# Review of a nanobody designed against a bacterial ThiS family protein

The target was a ThiS family protein from bacteria, and the binder was a nanobody (VHH) of 118 residues. All structures and outcomes described here were predicted by computation, and none was measured in an experiment.

Target sequence: MPTVHFTANLQRHVACPTTTVEGATVGEVLAAVFDQNPRLRGYVLDEQGAVRKHMNVFVDGQQIRDRVGLGDAVTPASEIYVIQALSGG

Starting design: EVQLVESGGRLVRTGGSLRLSCAASGSTSSISLWGWFRQAPGKEREVVALIIVKNDKTWHADFVKGRFTISRDNAKNTVYLQMNSLKPEDTAVYYCAAYSPEEREMYWGQGTQVTVSS

Structure prediction before any mutation:
Amino acid sequence: MPTVHFTANLQRHVACPTTTVEGATVGEVLAAVFDQNPRLRGYVLDEQGAVRKHMNVFVDGQQIRDRVGLGDAVTPASEIYVIQALSGG
Amino acid sequence: EVQLVESGGRLVRTGGSLRLSCAASGSTSSISLWGWFRQAPGKEREVVALIIVKNDKTWHADFVKGRFTISRDNAKNTVYLQMNSLKPEDTAVYYCAAYSPEEREMYWGQGTQVTVSS
Repeated sequence: MPTVHFTANLQRHVACPTTTVEGATVGEVLAAVFDQNPRLRGYVLDEQGAVRKHMNVFVDGQQIRDRVGLGDAVTPASEIYVIQALSGG
Repeated sequence: EVQLVESGGRLVRTGGSLRLSCAASGSTSSISLWGWFRQAPGKEREVVALIIVKNDKTWHADFVKGRFTISRDNAKNTVYLQMNSLKPEDTAVYYCAAYSPEEREMYWGQGTQVTVSS
């Protein structure tokens, strides 16, 4: 099961533990994370379901290409980082 | 806990080069990701480059691709940012960052100022 990491800045606002979930795409993985923690969705995605401009999603060290459809491939060994670059405020 | 100290920032002319260093100390064995970020006056802090420790894969933002290179020296516990072909737009405070999944914490250095003059 792929592992999803959130930076400390998100954890300061919403409880978001490092999580393993099922999924073959970024969209499926994020949906599974949001099922476990629904408050995260609004911090990561906009109303159209796209990754917010200040949010960075990396799969195995590469930034995703499909920020809208979230179709980037994920494997069971994948490490996903959701990074907010803001300085705490 | 991890402490990060950046160095190497200074004033350089357009087209010049700099190498930034980030010395890490403390409980560094748990770090899974190293990065360089920057914050220009009036702008939000933005990611410049990353290294994933597990496989040493690197990533660079498009606005620096081909000009900046992140690297790591495991023996010295140090991360570098080689900055070539510098532009005035690269003027910013540059921050080193490290993420620990065990501590669930992103550690930041205090920053080093890079100023590029025309």

Residues are numbered sequentially along each chain, not by an antibody scheme.

The starting design met the target with all three CDR loops and part of its framework. In CDR1, Ser32 hydrogen-bonded to target Tyr81, and Leu33 rested against the same residue. In CDR2, Leu50, Ile52, Thr58 and Trp59 covered a surface formed by target Phe58, Gly61, Gln62, Gln63 and Tyr81. In CDR3, Tyr99 touched target His5 and Tyr81, while Pro101, Arg104 and Met106 lay along target His5, Thr7, Ala8 and Gln11. Framework residues Phe37, Glu44 and Arg45 met the target's C-terminal stretch between Ile83 and Ser87.

## CDR2 at target Gly61 and CDR3 at target Pro17

The first design carried I52S in CDR2, and its predicted effect was negative. Ile52 had rested against target Gly61 and Tyr81, whereas with serine the complex could not be placed with confidence. Losing nonpolar bulk was a plausible cause, although there were no reliable new contacts to examine. The starting design was retained.

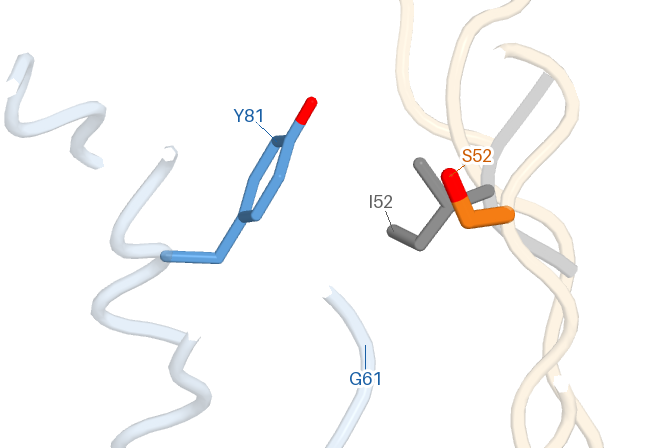
The I52S mutation beside target Gly61 and Tyr81, with the old side chain in gray, the new one in orange and target residues in blue. The close-ups each come from a single predicted structure, whose polar contacts are dashed; the text follows the consensus of the predictions, so the two can differ.

R104Q, in CDR3, had a positive predicted effect and gave the best design so far. Arginine had leaned on target Gln11, while glutamine settled against target Pro17. Elsewhere, binder Ile52 lost touch with target Tyr81. A shorter, uncharged side chain may have fitted more comfortably beside the target's Pro17 loop.

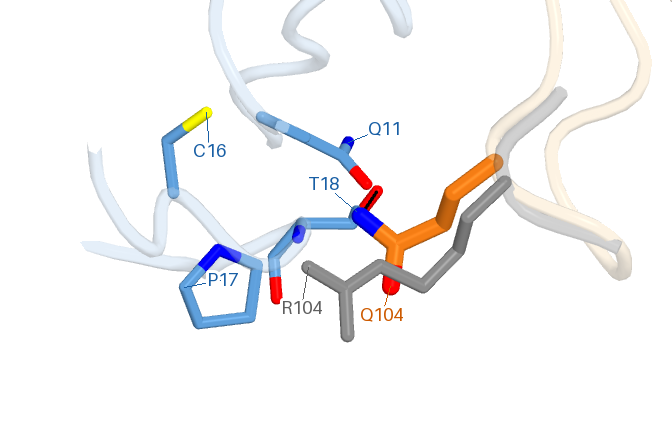
The R104Q mutation with target Gln11, Cys16, Pro17 and Thr18.

Combining I52T, K57T and Q104E left the prediction about unchanged, and the set was not kept. Thr52 only grazed target Gly61, and Thr57 traded the lysine's packing against target Gln62 for glancing contacts along Asp60 to Gln62. Glu104 left target Pro17 and hydrogen-bonded to the backbone and side chain of Thr18. Gains in CDR3 may have offset looser packing in CDR2, but the mutations were not tested separately.

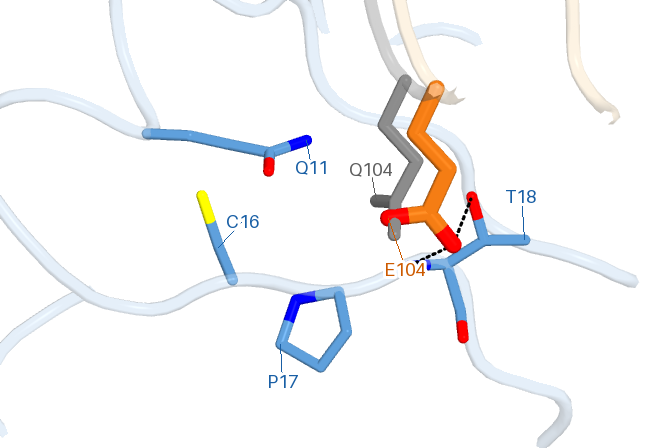
The Q104E mutation with target Gln11, Cys16, Pro17 and Thr18.

For I31A, I52F and K57S together, the predicted effect was strongly positive, and all three joined R104Q in the best design so far. Binder position 31 made no stable target contact before or after. Where Ile52 had reached only target Gly61, Phe52 also reached Phe58 and Tyr81. Ser57 gave up the lysine's contact with target Gln62 to sit against Gly61 and hydrogen-bond to its backbone.

In the framework, binder Arg45 and Val47 gained backbone-to-backbone hydrogen bonds with target Ser87 and Ala85, respectively, while binder Phe37 left target Ile83. A phenyl ring bridging the target's aromatic residues was an attractive explanation for the gain, but the credit belonged to the three mutations as a group.

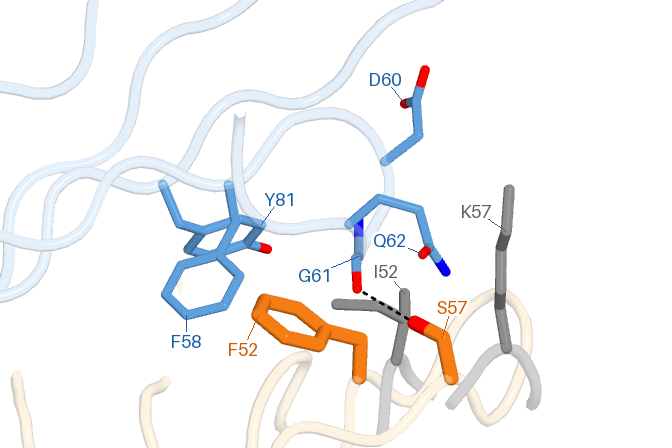
The I52F and K57S mutations with target Phe58, Asp60, Gly61, Gln62 and Tyr81.

## CDR1 and CDR2 around target Tyr81 and Phe58

The predicted effect of S32G in CDR1 was negative, so serine stayed. Its hydrogen bond to target Tyr81 disappeared, and glycine made only faint contact there. CDR3 contacts also rearranged, with binder Tyr99 bonding to the backbone of target Phe6 instead of to Thr18. The missing hydroxyl probably mattered, and glycine's flexibility may have added to the cost.

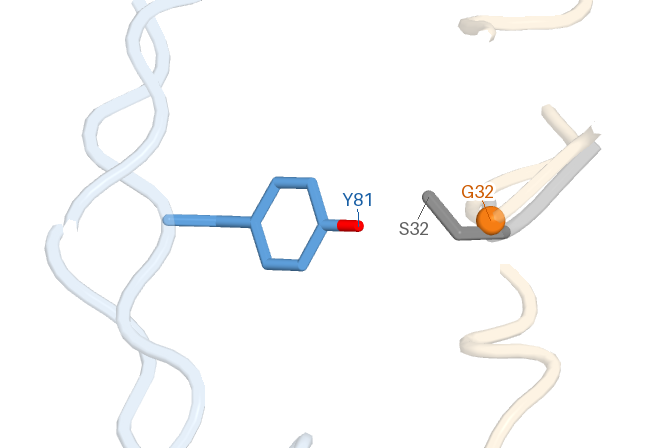
The S32G mutation beside target Tyr81.

A design with S32M, S57N and W59L had a strongly negative predicted effect and was set aside. Binder Ser32, Ser57 and Trp59 had hydrogen-bonded to target Tyr81, the Gly61 backbone and Gln63, respectively, and the tryptophan had also covered target Phe58. No dependable binding arrangement emerged for the new design, so the damage could not be traced to any one mutation.

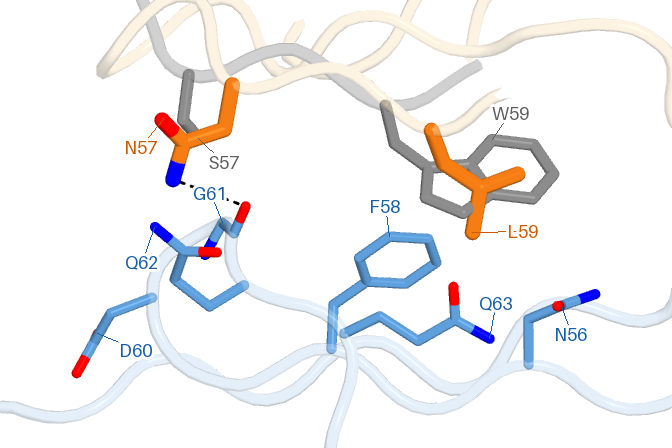
The W59L and S57N mutations with target Asn56, Phe58, Asp60, Gly61, Gln62 and Gln63.

V53L in CDR2 came out negative in the prediction and was dropped. Neither valine nor leucine held a steady contact with the target, yet the backbone pairing of binder Arg45 and Val47 with target Ser87 and Ala85 was lost. The local contacts did not explain this result, though the larger side chain might have altered how CDR2 sat within the nanobody.

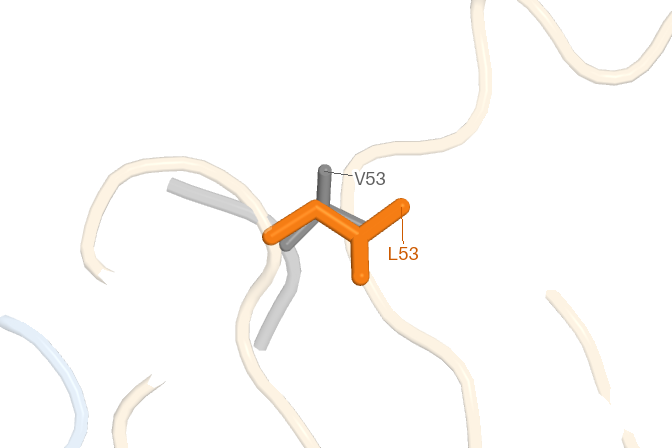
The V53L mutation, with no target residue near enough to be drawn.

## CDR3 and CDR1 along the target's strands

With E103P in CDR3, the predicted effect was positive, and this became the best design so far. Neither glutamate nor proline made a lasting target contact, but their neighbours changed. Binder Tyr99 gained a hydrogen bond to target His5, and binder Pro101 came to rest on that histidine. Binder Gln104 gained a hydrogen bond to the backbone of target Phe6 while losing its packing against Thr18. Proline restricts the backbone, so it may have held CDR3 in a shape that presented these residues better.

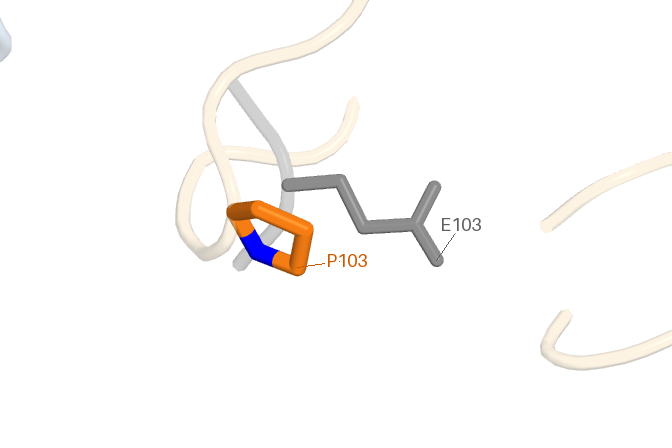
The E103P mutation, with no target residue near enough to be drawn.

L33A in CDR1 had a negative predicted effect, and leucine was retained. Leu33 had lain against target Tyr81, which alanine's methyl group scarcely reached. Framework contacts with target Leu86 to Gly88 were also partly lost or rearranged. The tyrosine appeared to benefit from nonpolar cover as well as from its hydrogen bond with binder Ser32.

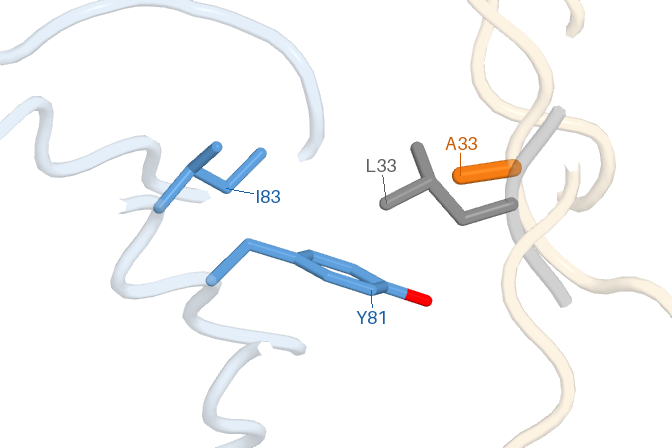
The L33A mutation with target Tyr81 and Ile83.

For Q104W, the prediction was negative, and the mutation was not carried forward. In the best design so far, Gln104 hydrogen-bonded to target Gln11 and to the backbones of Phe6, Cys16 and Thr18. Tryptophan kept only the bond to Phe6, although it spread across target Phe6, Ala8, Ala15, Cys16 and Pro17. Broader packing apparently did not make up for the loss of an amide that could both donate and accept hydrogen bonds.

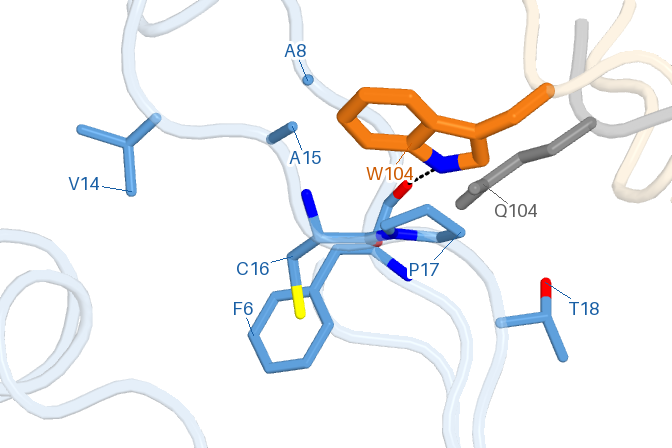
The Q104W mutation with target Phe6, Ala8 and the stretch from Val14 to Thr18.

## CDR2 along target Phe58 to Gln63

Together, L33I, N55D and W59Y produced a negative predicted effect, and none was kept. Ile33 preserved the contact with target Tyr81. Asp55 lost the asparagine's hydrogen bond to the backbone of target Asp60 and put a negative charge near that acidic residue. Tyr59 still lay against target Phe58 and Gln63 but lacked the tryptophan's hydrogen bond to Gln63. Binder Arg45 also lost its bonds to target Ser87. Any of these changes could have contributed.

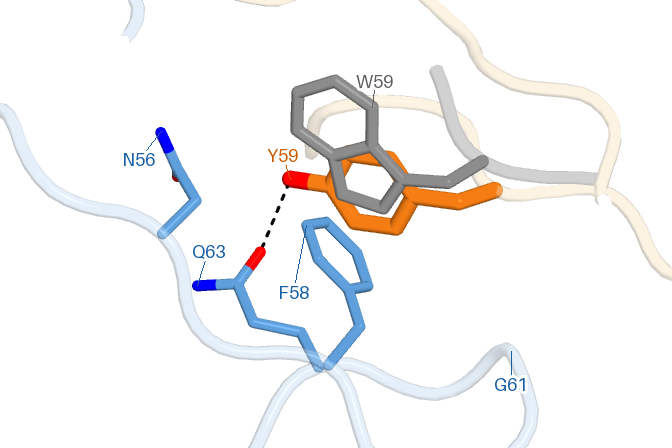
The W59Y mutation with target Asn56, Phe58, Gly61 and Gln63.

The combination of L50Y, N55L and P101H was strongly negative in its predicted effect and was discarded. Tyr50 kept the contact with target Phe58 and added Ile83. Leu55 lay against target Asp60 and Glu79 without the former hydrogen bond, and His101 lost the proline's contact with target His5. The whole nanobody shifted, and its Ser32 and Leu33 let go of target Tyr81. Crowding at position 50, a nonpolar residue among acids and a loosened CDR3 were all possible causes that this design could not separate.

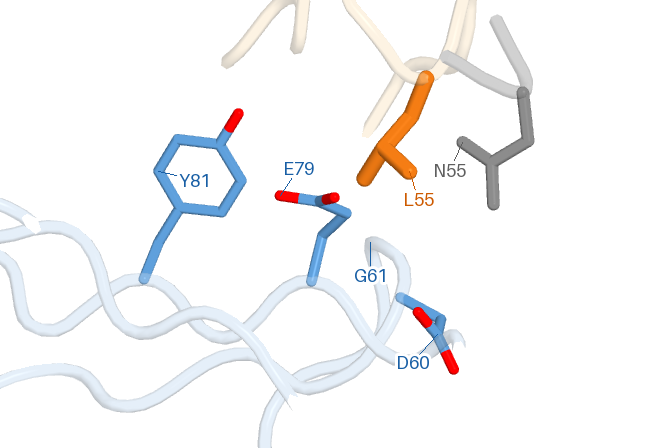
The N55L mutation with target Asp60, Gly61, Glu79 and Tyr81.

On its own, W59L had a strongly negative predicted effect, so tryptophan remained. Leucine still touched target Phe58 and Gln63, and also Gln62, but its side chain could not hydrogen-bond to Gln63. Binder Glu44 and Arg45 lost contacts with target Gly88 and Ser87 as well. Tyrosine had also failed to make the Gln63 bond, which suggested that this site suited the indole's combination of a broad face and a well-placed donor.

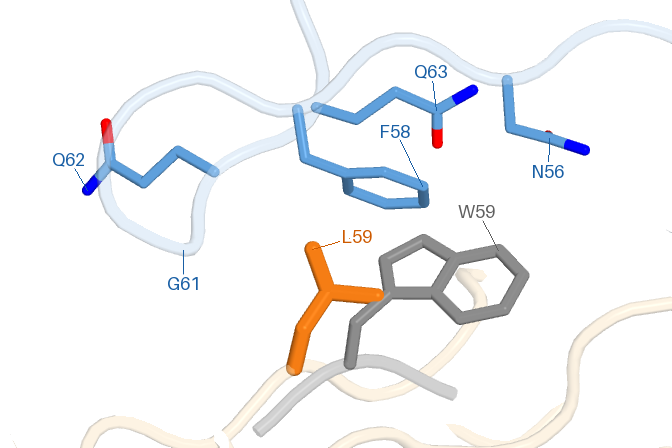
The W59L mutation with target Asn56, Phe58, Gly61, Gln62 and Gln63.

## CDR3 at target His5 and Thr18

Q104S moved the prediction in the negative direction and was not adopted. Serine kept the hydrogen bonds to target Gln11 and the Phe6 backbone but lost the contacts with Cys16, Pro17 and Thr18. The framework's bonds to target Ser87 went too. Polarity alone seemed insufficient, since glutamine's length probably allowed it to span the site.

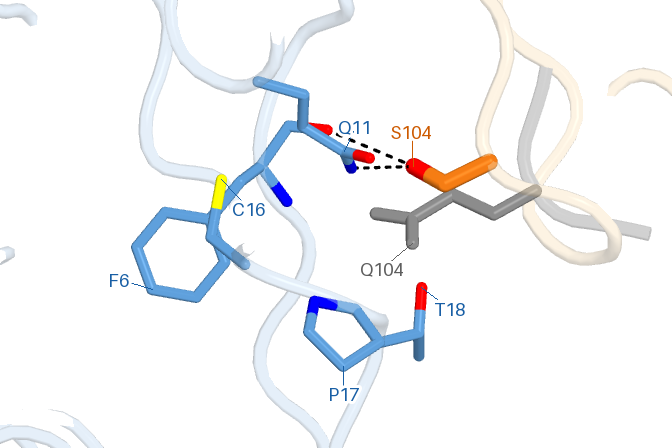
The Q104S mutation with target Phe6, Gln11, Cys16, Pro17 and Thr18.

The predicted effect of Y99R was strongly negative, leaving the best design so far in place. Tyr99 had hydrogen-bonded to target His5 and Thr18 while resting against His5 and Tyr81. Arginine replaced all of this with a hydrogen bond to the backbone of target Phe6, and binder Ser32 and Leu33 lost their hold on target Tyr81. A flexible, charged chain apparently could not stand in for a ring that linked neighbouring parts of the interface.

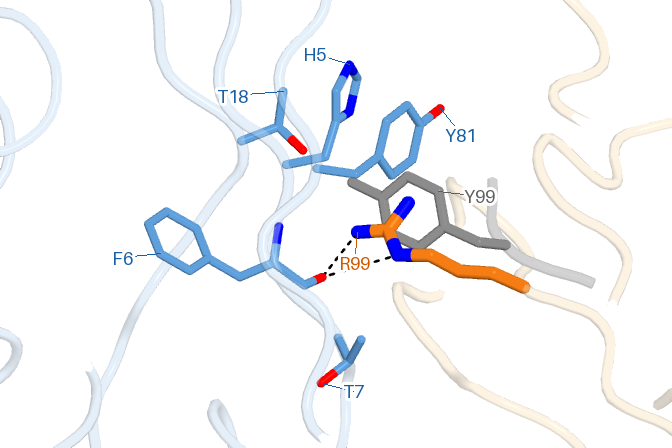
The Y99R mutation with target His5, Phe6, Thr7, Thr18 and Tyr81.

At the same position, Y99T gave a large negative predicted effect and was rejected. Threonine touched target Thr7 and kept none of the tyrosine's contacts. The nanobody moved on the target, breaking the bond from binder Ser32 to target Tyr81 and the backbone pairing of binder Arg45 with target Ser87. A hydroxyl on a short side chain seemed unable to replace tyrosine's reach and aromatic surface.

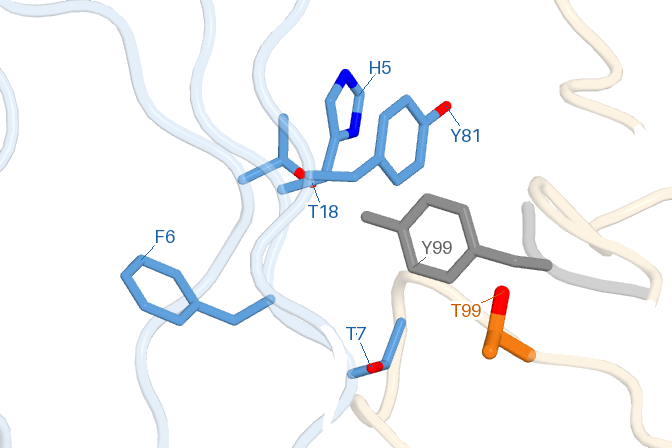
The Y99T mutation with target His5, Phe6, Thr7, Thr18 and Tyr81.

## The whole interface

The best design overall carried I31A, I52F, K57S, E103P and R104Q. Their combined predicted effect relative to the start was strongly positive, and the interface was modelled with confidence.

Final design: EVQLVESGGRLVRTGGSLRLSCAASGSTSSASLWGWFRQAPGKEREVVALIFVKNDSTWHADFVKGRFTISRDNAKNTVYLQMNSLKPEDTAVYYCAAYSPEPQEMYWGQGTQVTVSS

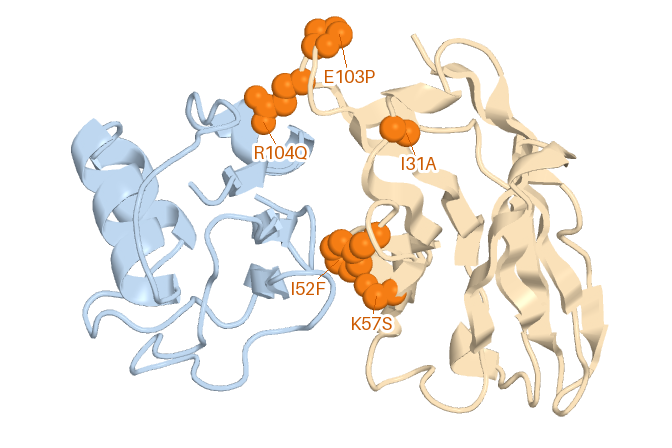
The whole final complex, with the target in pale blue, the binder in pale orange and the side chains that differ from the start as orange spheres.

The predictions favored a binder that covered target Phe58 and Tyr81 with large aromatic and nonpolar side chains and placed hydrogen bonds around them. The clearest support was for binder Trp59 at target Phe58 and Gln63, and binder Tyr99 among target His5, Thr18 and Tyr81. In CDR1, the hydroxyl of Ser32 and the bulk of Leu33 were preferred to smaller replacements. Aromatic Phe52 and small, polar Ser57 were favored as part of a group with Ala31, while the case for keeping Leu50, Asn55 and Pro101 also rested only on combined mutations.

In CDR3, the predictions favored proline at 103 and a medium-length polar side chain at 104, where glutamine did better than arginine, tryptophan or serine and glutamate was never tested alone. They also favored designs that paired the backbone of binder Arg45 and Val47 with the target's tail, a pairing often weakened by mutations elsewhere. The changes to avoid, by these predictions, were shrinking the binder residues around target Tyr81, replacing Trp59 or Tyr99, enlarging Val53 to leucine, and trading the hydrogen bonds of Gln104 for bulk.